# Mutational analysis of a minibinder against an archaeal MobA-like protein

The target was an archaeal MobA-like NTP transferase domain-containing protein, possibly a single domain of it: MISMTTALIFAGGKSTRMGEDKSQMFGGVNRIIKQCKLSSVTRIITLCGDKSRMKMFDGEVWPDPEFCNSLVELVAWSINQIDDDVILIPCDAFNLQSTGIDALIQQGNCVPVDQQQQRQPLMARITNRSLINWDGGTINQLFSRFSNYQNSDLASQFANFNQNSDLSSHQ

The starting design was a 70-residue minibinder: MMKIGRYKYNIEGRVLYVSVTEKDGKIYVMIPYKNKKGEWDFAYFKIKKEKRDEVMEAIKEELEKIAKEE

A model of the two together, with the target as the first chain:
């Protein structure tokens, strides 16, 4: 029996880092939502940043709370709103597909690695909150106790596109 | 440091979840809900920590407003 999984998609203000709104690039967050719908995810919540952005995204959308002053506070707060197991998804997961999401959902606590062997903690799979390092000041530190999920066939799906040079690897 | 709580309320045949977060001397309440147009919306307010006794009544008032929108 597979437990219920909620996907938390982070589409707030930091999504404009490359001079464009990443939530709208390469099909945007709505493409990611479609991929979540094709996976075993049972609930999808997009954290949209400012409340004015709530209508940009399909399905269940929450504004980022004003009291969250950093991405790490937002991630920590949002996980605490969910009873289900969780998968985190950043809005710049331009290669992420339902097959990668399903592979992560089959895992216990983990952080996937990309083609460059870099941990992608904003794609963390969470099945046991007791191993989260709540005192961590960074996203990486929150999940420092999580094992790596390494799968060379899927590693390209776990890429994080945070620079223009990263866009050249998008299919 | 955030102190984070979440509470379930049943009102007029529906379940609503209320997020309650204490940070920097204030208590923040956020209630995501689906309005009668089928769109996601939220109720939001904050109360000074010294007025903690008033939080539950304020939550009930917001839940009643949400129920009346239906």
């Amino acid at each position: 029996m597979i437990s219920m999984t909620t996907a938390l998609i982070f589409a707030g203000g930091k999504s404009t880092r490359m001079g464009e709104d990443k939530s709208q690039m390469f099909g945007g967050v709505n493409r990611i939502i479609k991929q979540c719908k094709l996976s075993s995810v049972t609930r999808i919540i997009t954290l949209c940043g400012d409340k004015s952005r709530m209508k940009m995204f399909d399905g269940e959308v929450w504004p980022d709370p004003e009291f969250c002053n950093s991405l790490v506070e937002l991630v920590a707060w949002s996980i605490n709103q969910i009873d289900d197991d969780v998968i985190l998804i950043p809005c710049d997961a331009f290669n992420l597909q339902s097959t990668g999401i399903d592979a992560l959902i089959q895992q216990g606590n983990c952080v996937p690695v990309d083609q460059q062997q870099q941990r992608q903690p904003l794609m963390a799979r969470i099945t046991n909150r007791s191993l989260i390092n709540w005192d961590g000041g960074t996203i990486n530190q929150l999940f420092s106790r999580f094992s790596n999920y390494q799968n060379s066939d899927l590693a390209s799906q776990f890429a994080n596109f945070n620079q223009n040079s990263d866009l050249s690897s998008h299919q | 440091m955030m102190k984070i709580g979440r509470y379930k309320y049943n009102i007029e045949g529906r379940v609503l979840y209320v997020s309650v977060t204490e940070k920097d001397g204030k208590i923040y309440v956020m209630i995501p809900y689906k309005n009668k147009k089928g769109e996601w919306d939220f109720a939001y307010f904050k109360i000074k920590k010294e007025k903690r006794d008033e939080v539950m009544e304020a939550i009930k008032e917001e839940l009643e407003k949400i129920a009346k929108e239906e």

The site centred on a target loop running from E60 to F67 and a neighbouring helix bearing E73, W77, N80 and Q81. Target W62, P63, F67 and W77 offered nonpolar surfaces among the acidic E60, E66, E73 and D83, with K51 and M54 contributed by another helix. The binder met this surface with four strands.

All structures, and all gains or losses in binding, were computed rather than measured. Each candidate was made from, and compared with, the best design so far, called the baseline.

## 1. F42->A

F42->A, compared with the starting design, was predicted to enhance affinity for the target. On binder strand 4, F42 had rested against target K51, M54 and P63. Alanine kept the P63 contact and formed a backbone hydrogen bond to K51. Binder D41 also gained a salt bridge to target K51, although binder Y44 lost a hydrogen bond to target E66. Removing the ring may have let the strand settle closer to the lysine. This candidate became the baseline.

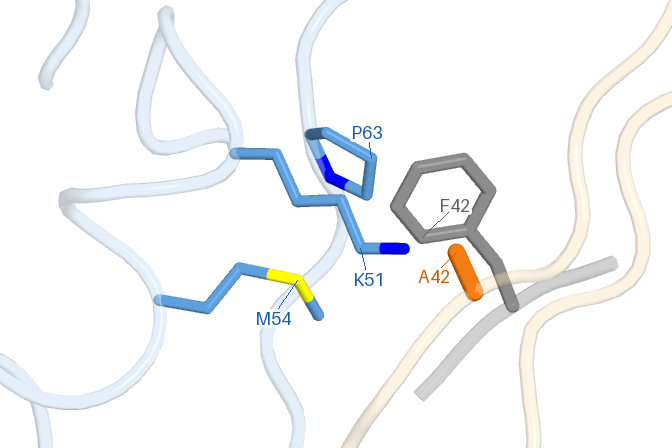
F42->A is shown with the old side chain in gray, the new one in orange, and target K51, M54 and P63 in blue. The close-ups each come from a single predicted structure, whose polar contacts are dashed; the discussion ignores those that don't recur across predictions.

## 2. R6->K/P32->A/E39->K/D41->N

After R6->K/P32->A/E39->K/D41->N, the binder was expected to hold the target far more loosely than the baseline did. Binder R6 and D41 had formed salt bridges with target D83 and K51, respectively, while binder P32 lay against target W62 and binder E39 grazed target K55. The candidate could not be placed reliably on the target. Disturbed charge pairing was a plausible cause, but no single mutation could be blamed, and none was kept.

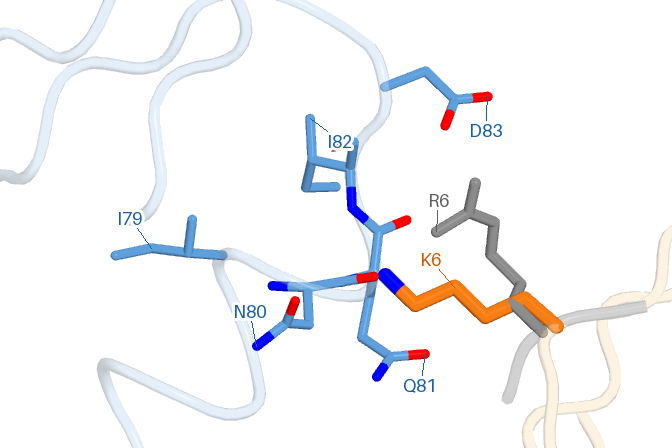
R6->K is shown near target N80, Q81 and D83, with the candidate laid onto the baseline pose.

## 3. P32->I

The next candidate carried P32->I, which diminished predicted binding. On binder strand 3, isoleucine contacted target W62 just as proline had. Elsewhere, strand 4 gained contacts with target M54, G59 and P63, but binder S19 lost its hydrogen bond to target W77, and binder M2 and Y44 lost packing against target E73 and E66. The larger, branched side chain may have shifted how the sheet sat in this design. The baseline was retained.

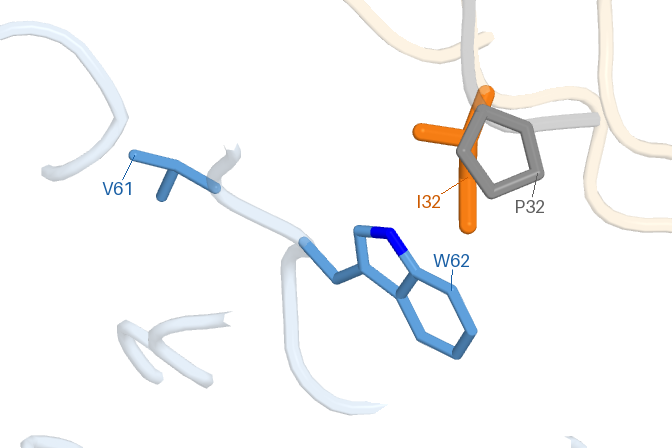
P32->I is shown beside target V61 and W62.

## 4. W40->F

Relative to the baseline, W40->F was predicted to reduce affinity sharply. Binder W40, on strand 4, had lain against target E60, and phenylalanine touched both E60 and G59. The contacts therefore did not explain the loss, although the broader indole ring may have covered this loop better. Tryptophan stayed.

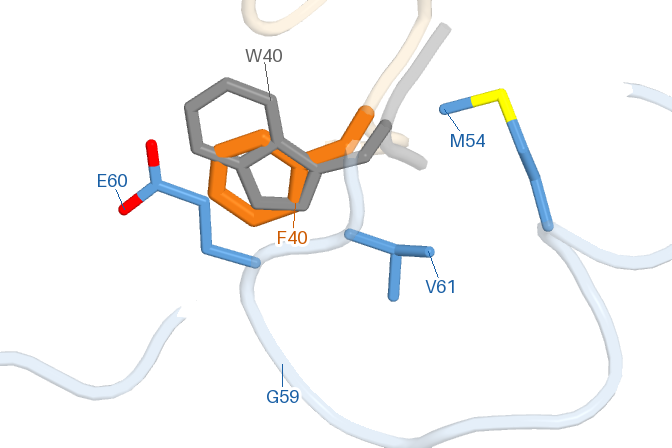
W40->F is shown with target M54, G59, E60 and V61.

## 5. Y44->Q

With Y44->Q, the modelled binder held the target more tightly than the baseline did. Binder Y44, on strand 4, had packed against target E66 and hydrogen-bonded to its backbone. Glutamine only brushed target K51 and the stretch from P63 to E66, while binder K46 gained packing against E66. A slimmer, flexible polar residue may have suited this acidic loop, though the contacts gave no clear reason. The mutation joined F42->A in the baseline.

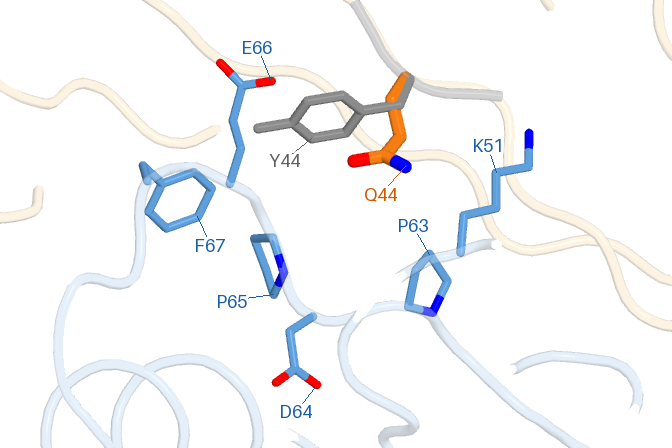
Y44->Q is shown near target K51 and the loop from P63 to F67.

## 6. R6->S

R6->S was examined next, and computed binding was greatly diminished by it. On binder strand 1, R6 had formed a salt bridge with target D83, packed against Q81 and hydrogen-bonded to the Q81 backbone. Serine kept only the packing, presumably because it lacked both reach and charge. The hydrogen bond from binder S19 to target W77 also disappeared, as did the contact of binder M2 with target E73. Arginine was retained.

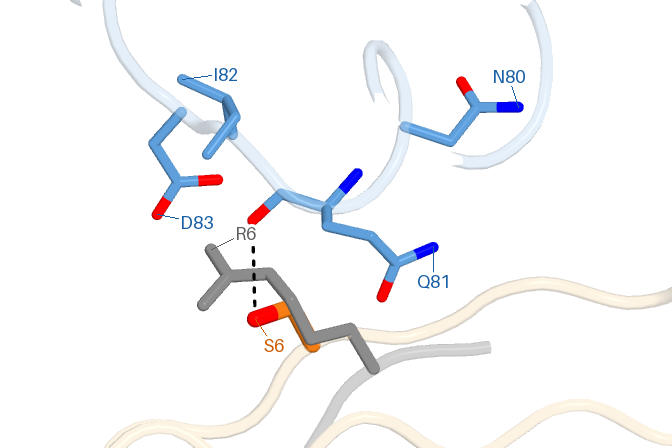
R6->S is shown alongside target N80, Q81, I82 and D83.

## 7. K23->Q/E39->Y/W40->Y/A42->S

K23->Q/E39->Y/W40->Y/A42->S was predicted to leave affinity far below that of the baseline. Binder K23 and E39 had formed salt bridges with target E73 and K55, and binder W40 and A42 had rested on target E60 and P63. No dependable bound arrangement emerged, so the new contacts were unknown. Losing both charges and the tryptophan could each have contributed. The candidate was discarded.

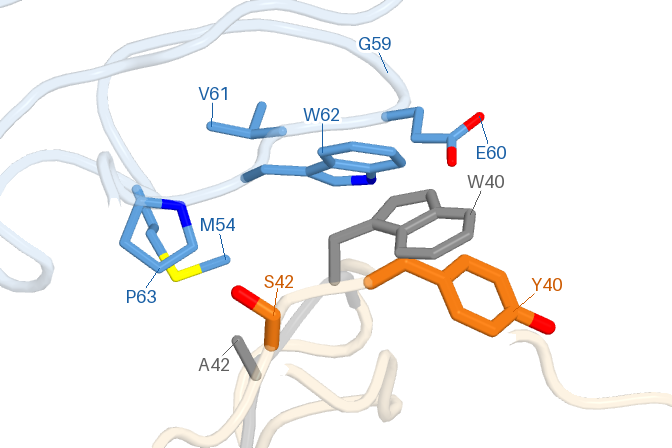
A42->S and W40->Y are shown near target M54 and G59 to P63, with the candidate superimposed on the baseline pose.

## 8. Y17->Q

After Y17->Q, the binder was expected to hold on about as tightly as the baseline did. Binder Y17, on strand 2, had made no persistent contact, whereas glutamine hydrogen-bonded to the backbone of target Q81. Binder R6 moved its hydrogen bond from that backbone to that of target N80, and binder K8 gained a salt bridge with target D83. These polar contacts apparently brought no net benefit, and the mutation was not adopted.

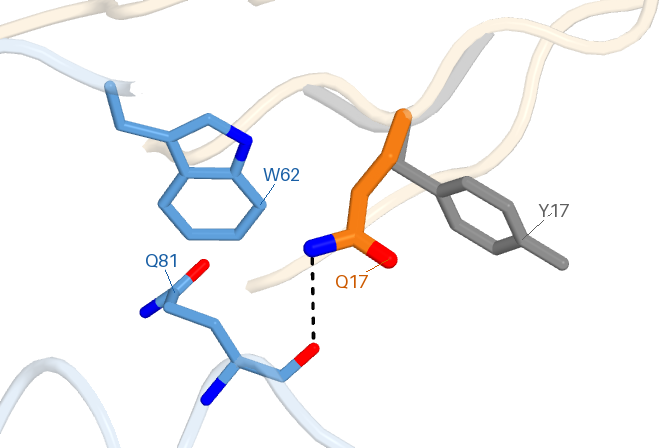
Y17->Q is shown with target W62 and Q81.

## 9. M30->L

This candidate carried M30->L, and predicted binding was essentially unaffected. On binder strand 3, methionine had touched target P63, P65 and W77. Leucine kept P63 and W77, suggesting that a hydrophobic side chain of similar size could serve the same patch. The baseline kept methionine.

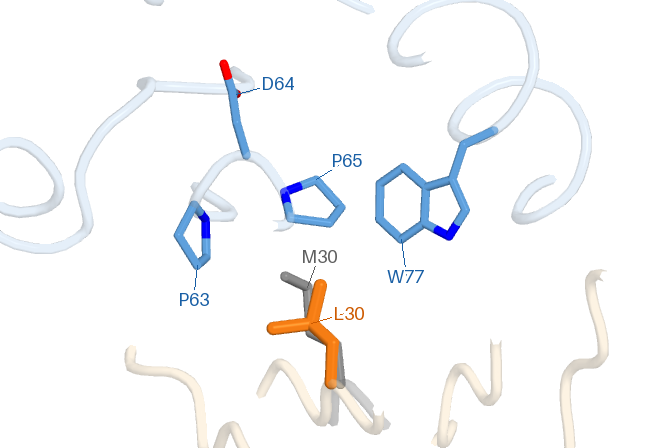
M30->L is shown among target P63, D64, P65 and W77.

## 10. I4->Q/Y28->K/M30->Y/P32->F

Compared with the baseline, I4->Q/Y28->K/M30->Y/P32->F was predicted to reduce affinity greatly. Binder I4 had contacted target W77 and N80, and binder Y28 had covered target E66 and F67. Binder M30 and P32 had together met target W62, P63, P65 and W77. The candidate's position on the target was uncertain. Making two packing residues more polar while enlarging two others may have spoiled the fit, but the effects were not separable. All four mutations were dropped.

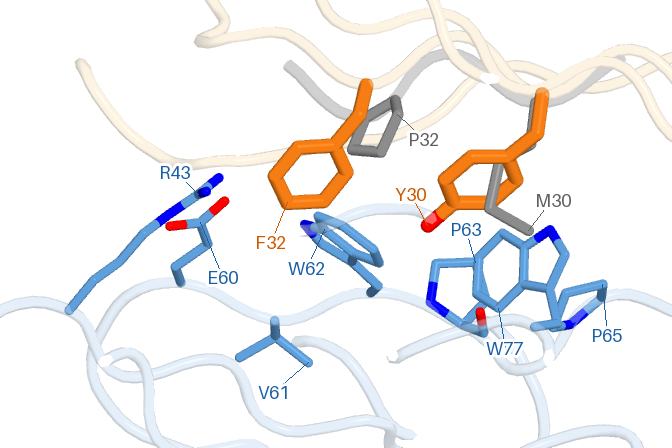
M30->Y and P32->F are shown near target W62, P63, P65 and W77, with the candidate overlaid on the baseline pose.

## 11. K3->Q/T21->V/Y28->H/P32->I

After K3->Q/T21->V/Y28->H/P32->I, the binder was predicted to grip the target more tightly than the baseline did. On strand 1, binder Q3 hydrogen-bonded to target Q81, where lysine had made no lasting contact. Binder V21 and H28, on strands 2 and 3, kept their predecessors' packing against target F67, although H28 no longer packed against target E66. Binder I32 remained on target W62. Binder M1 settled against target F67, E73 and W77, taking over contacts from binder M2 and I4.

Valine may have suited the phenyl ring better than the more polar threonine, but no mutation could be credited individually. P32->I had been unfavorable alone, so its effect either depended on context or was outweighed here. All four entered the baseline.

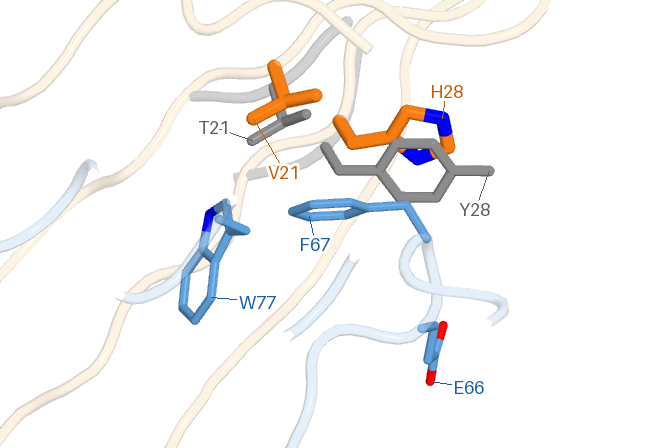
T21->V and Y28->H are shown with target E66, F67 and W77.

## 12. Q44->E

When Q44->E was examined, computed binding was about the same. In the current baseline, binder Q44 lay against target P65 and E66 and hydrogen-bonded to the E66 backbone. Glutamate preserved these contacts, perhaps through its similar shape, and placing its negative charge near target E66 carried no evident net cost. Glutamine was kept.

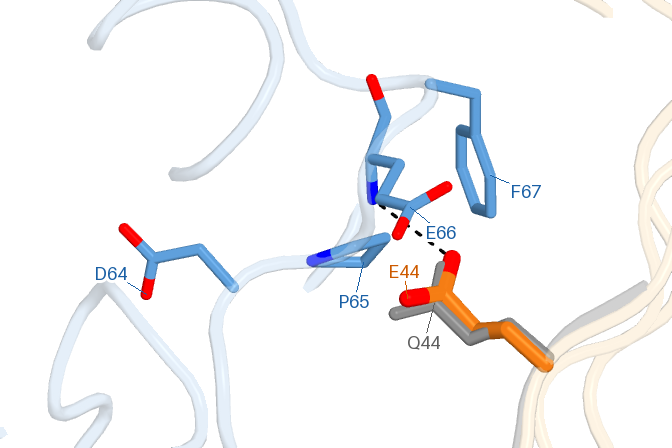
Q44->E is shown beside target D64, P65, E66 and F67.

## 13. S19->H

S19->H was predicted to weaken affinity substantially relative to the baseline. On binder strand 2, serine had touched target W77 and hydrogen-bonded to both W77 and Q81. Histidine packed against target W62, W77 and Q81 and kept the Q81 bond, but lost the one to W77. Binder M1 and Y17 also lost packing against target E73 and R43, while binder M30 and A42 gained some. The ring probably crowded a space suited to a small hydroxyl group. Serine stayed.

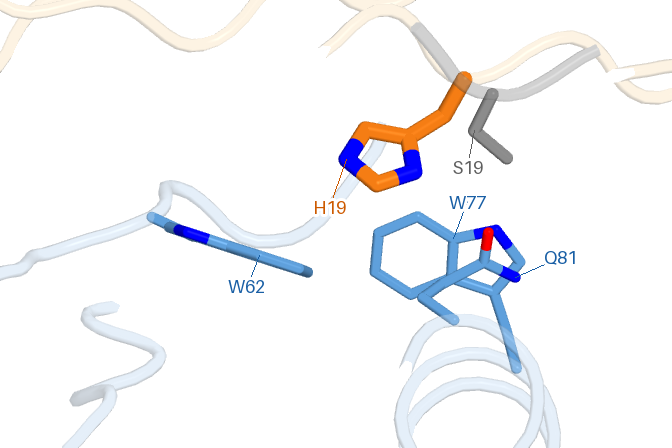
S19->H is shown among target W62, W77 and Q81.

## 14. Y17->Q/V20->A/Q44->E/K65->E

With Y17->Q/V20->A/Q44->E/K65->E, the modelled binder held the target more loosely than the baseline did. Binder Y17 by now packed against target R43 and hydrogen-bonded to it; glutamine instead engaged target W62 and the Q81 backbone. Binder E44 again sat near the like-charged target E66. Binder positions 20, on strand 2, and 65, in the helix, had no stable target contact before or after.

Y17->Q and Q44->E had each been neutral alone, the former in an earlier baseline. Loss of the R43 contact or an effect on the binder's own fold might explain the result. The candidate was not carried forward.

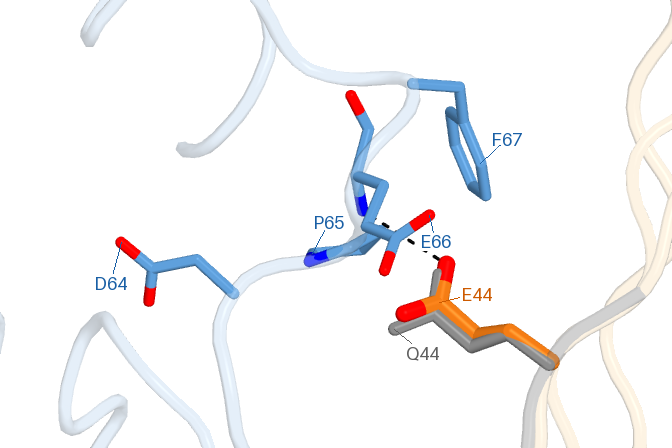
Q44->E is shown next to the target loop from D64 to F67.

## 15. M1->S/Y17->D/K23->P/D41->Q

M1->S/Y17->D/K23->P/D41->Q greatly diminished predicted binding. Binder S1 lost methionine's contacts with target F67, E73 and W77. Binder D17 formed a salt bridge with target R43 but lay near the acidic E60. Binder P23 touched target F67 but lacked lysine's hydrogen bond to that backbone and its salt bridge with target E73; proline may also have distorted strand 2. Binder Q41 lost the salt bridge to target K51 and merely grazed M54. Any of these changes could have contributed, and the baseline stood.

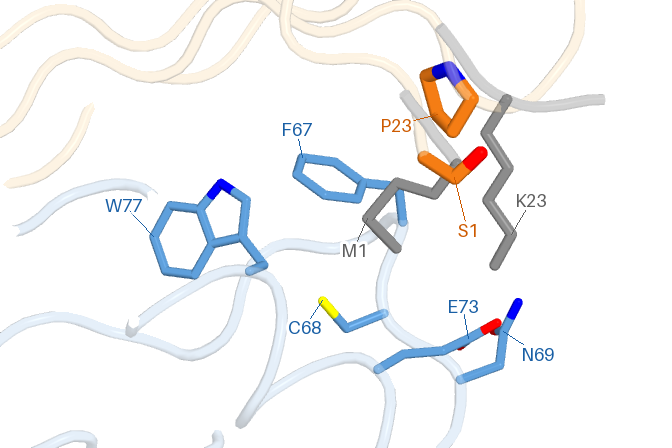
M1->S and K23->P are shown with target F67, C68, N69, E73 and W77.

## Final design and target preferences

Candidate 11 was the best design overall: MMQIGRYKYNIEGRVLYVSVVEKDGKIHVMIIYKNKKGEWDAAQFKIKKEKRDEVMEAIKEELEKIAKEE

It differed from the start by K3->Q/T21->V/Y28->H/P32->I/F42->A/Y44->Q. Its predicted binding was far better than that of the starting design, and its interface was modelled with confidence.

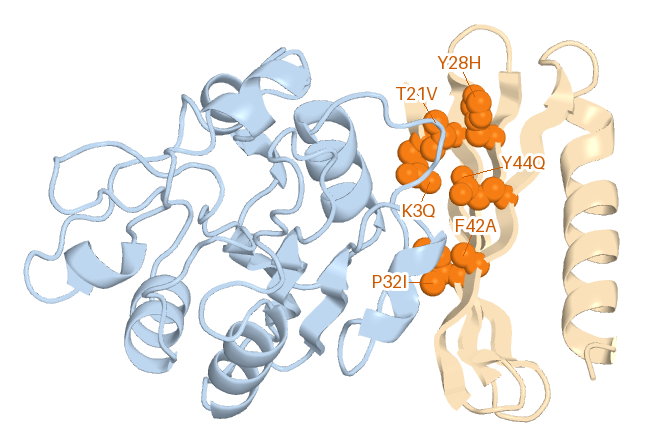
The final complex is shown with the target in pale blue, the binder in pale orange and the side chains that differ from the start as orange spheres.

The predictions favored a sheet that covered the target's nonpolar residues with moderately sized side chains. Binder M1, V21 and H28 met target F67, binder I32 met target W62, and binder M30 met target P63, where leucine had also served. The ring at binder position 40, against target E60, was better as tryptophan than as phenylalanine. By contrast, alanine at binder position 42 and glutamine at 44 outperformed the original aromatics, and glutamate was tolerated at 44.

Among polar contacts, single mutations most clearly supported a long, positive side chain at binder position 6, facing target D83, and a small hydrogen-bonding one at 19, facing target W77 and Q81. Salt bridges from binder K23 and D41 to target E73 and K51 also appeared worth preserving, although these residues were changed only in combinations. The predictions argued against shortening binder R6 to serine, shrinking W40, placing a ring at 19 or 42, and giving up several salt bridges at once.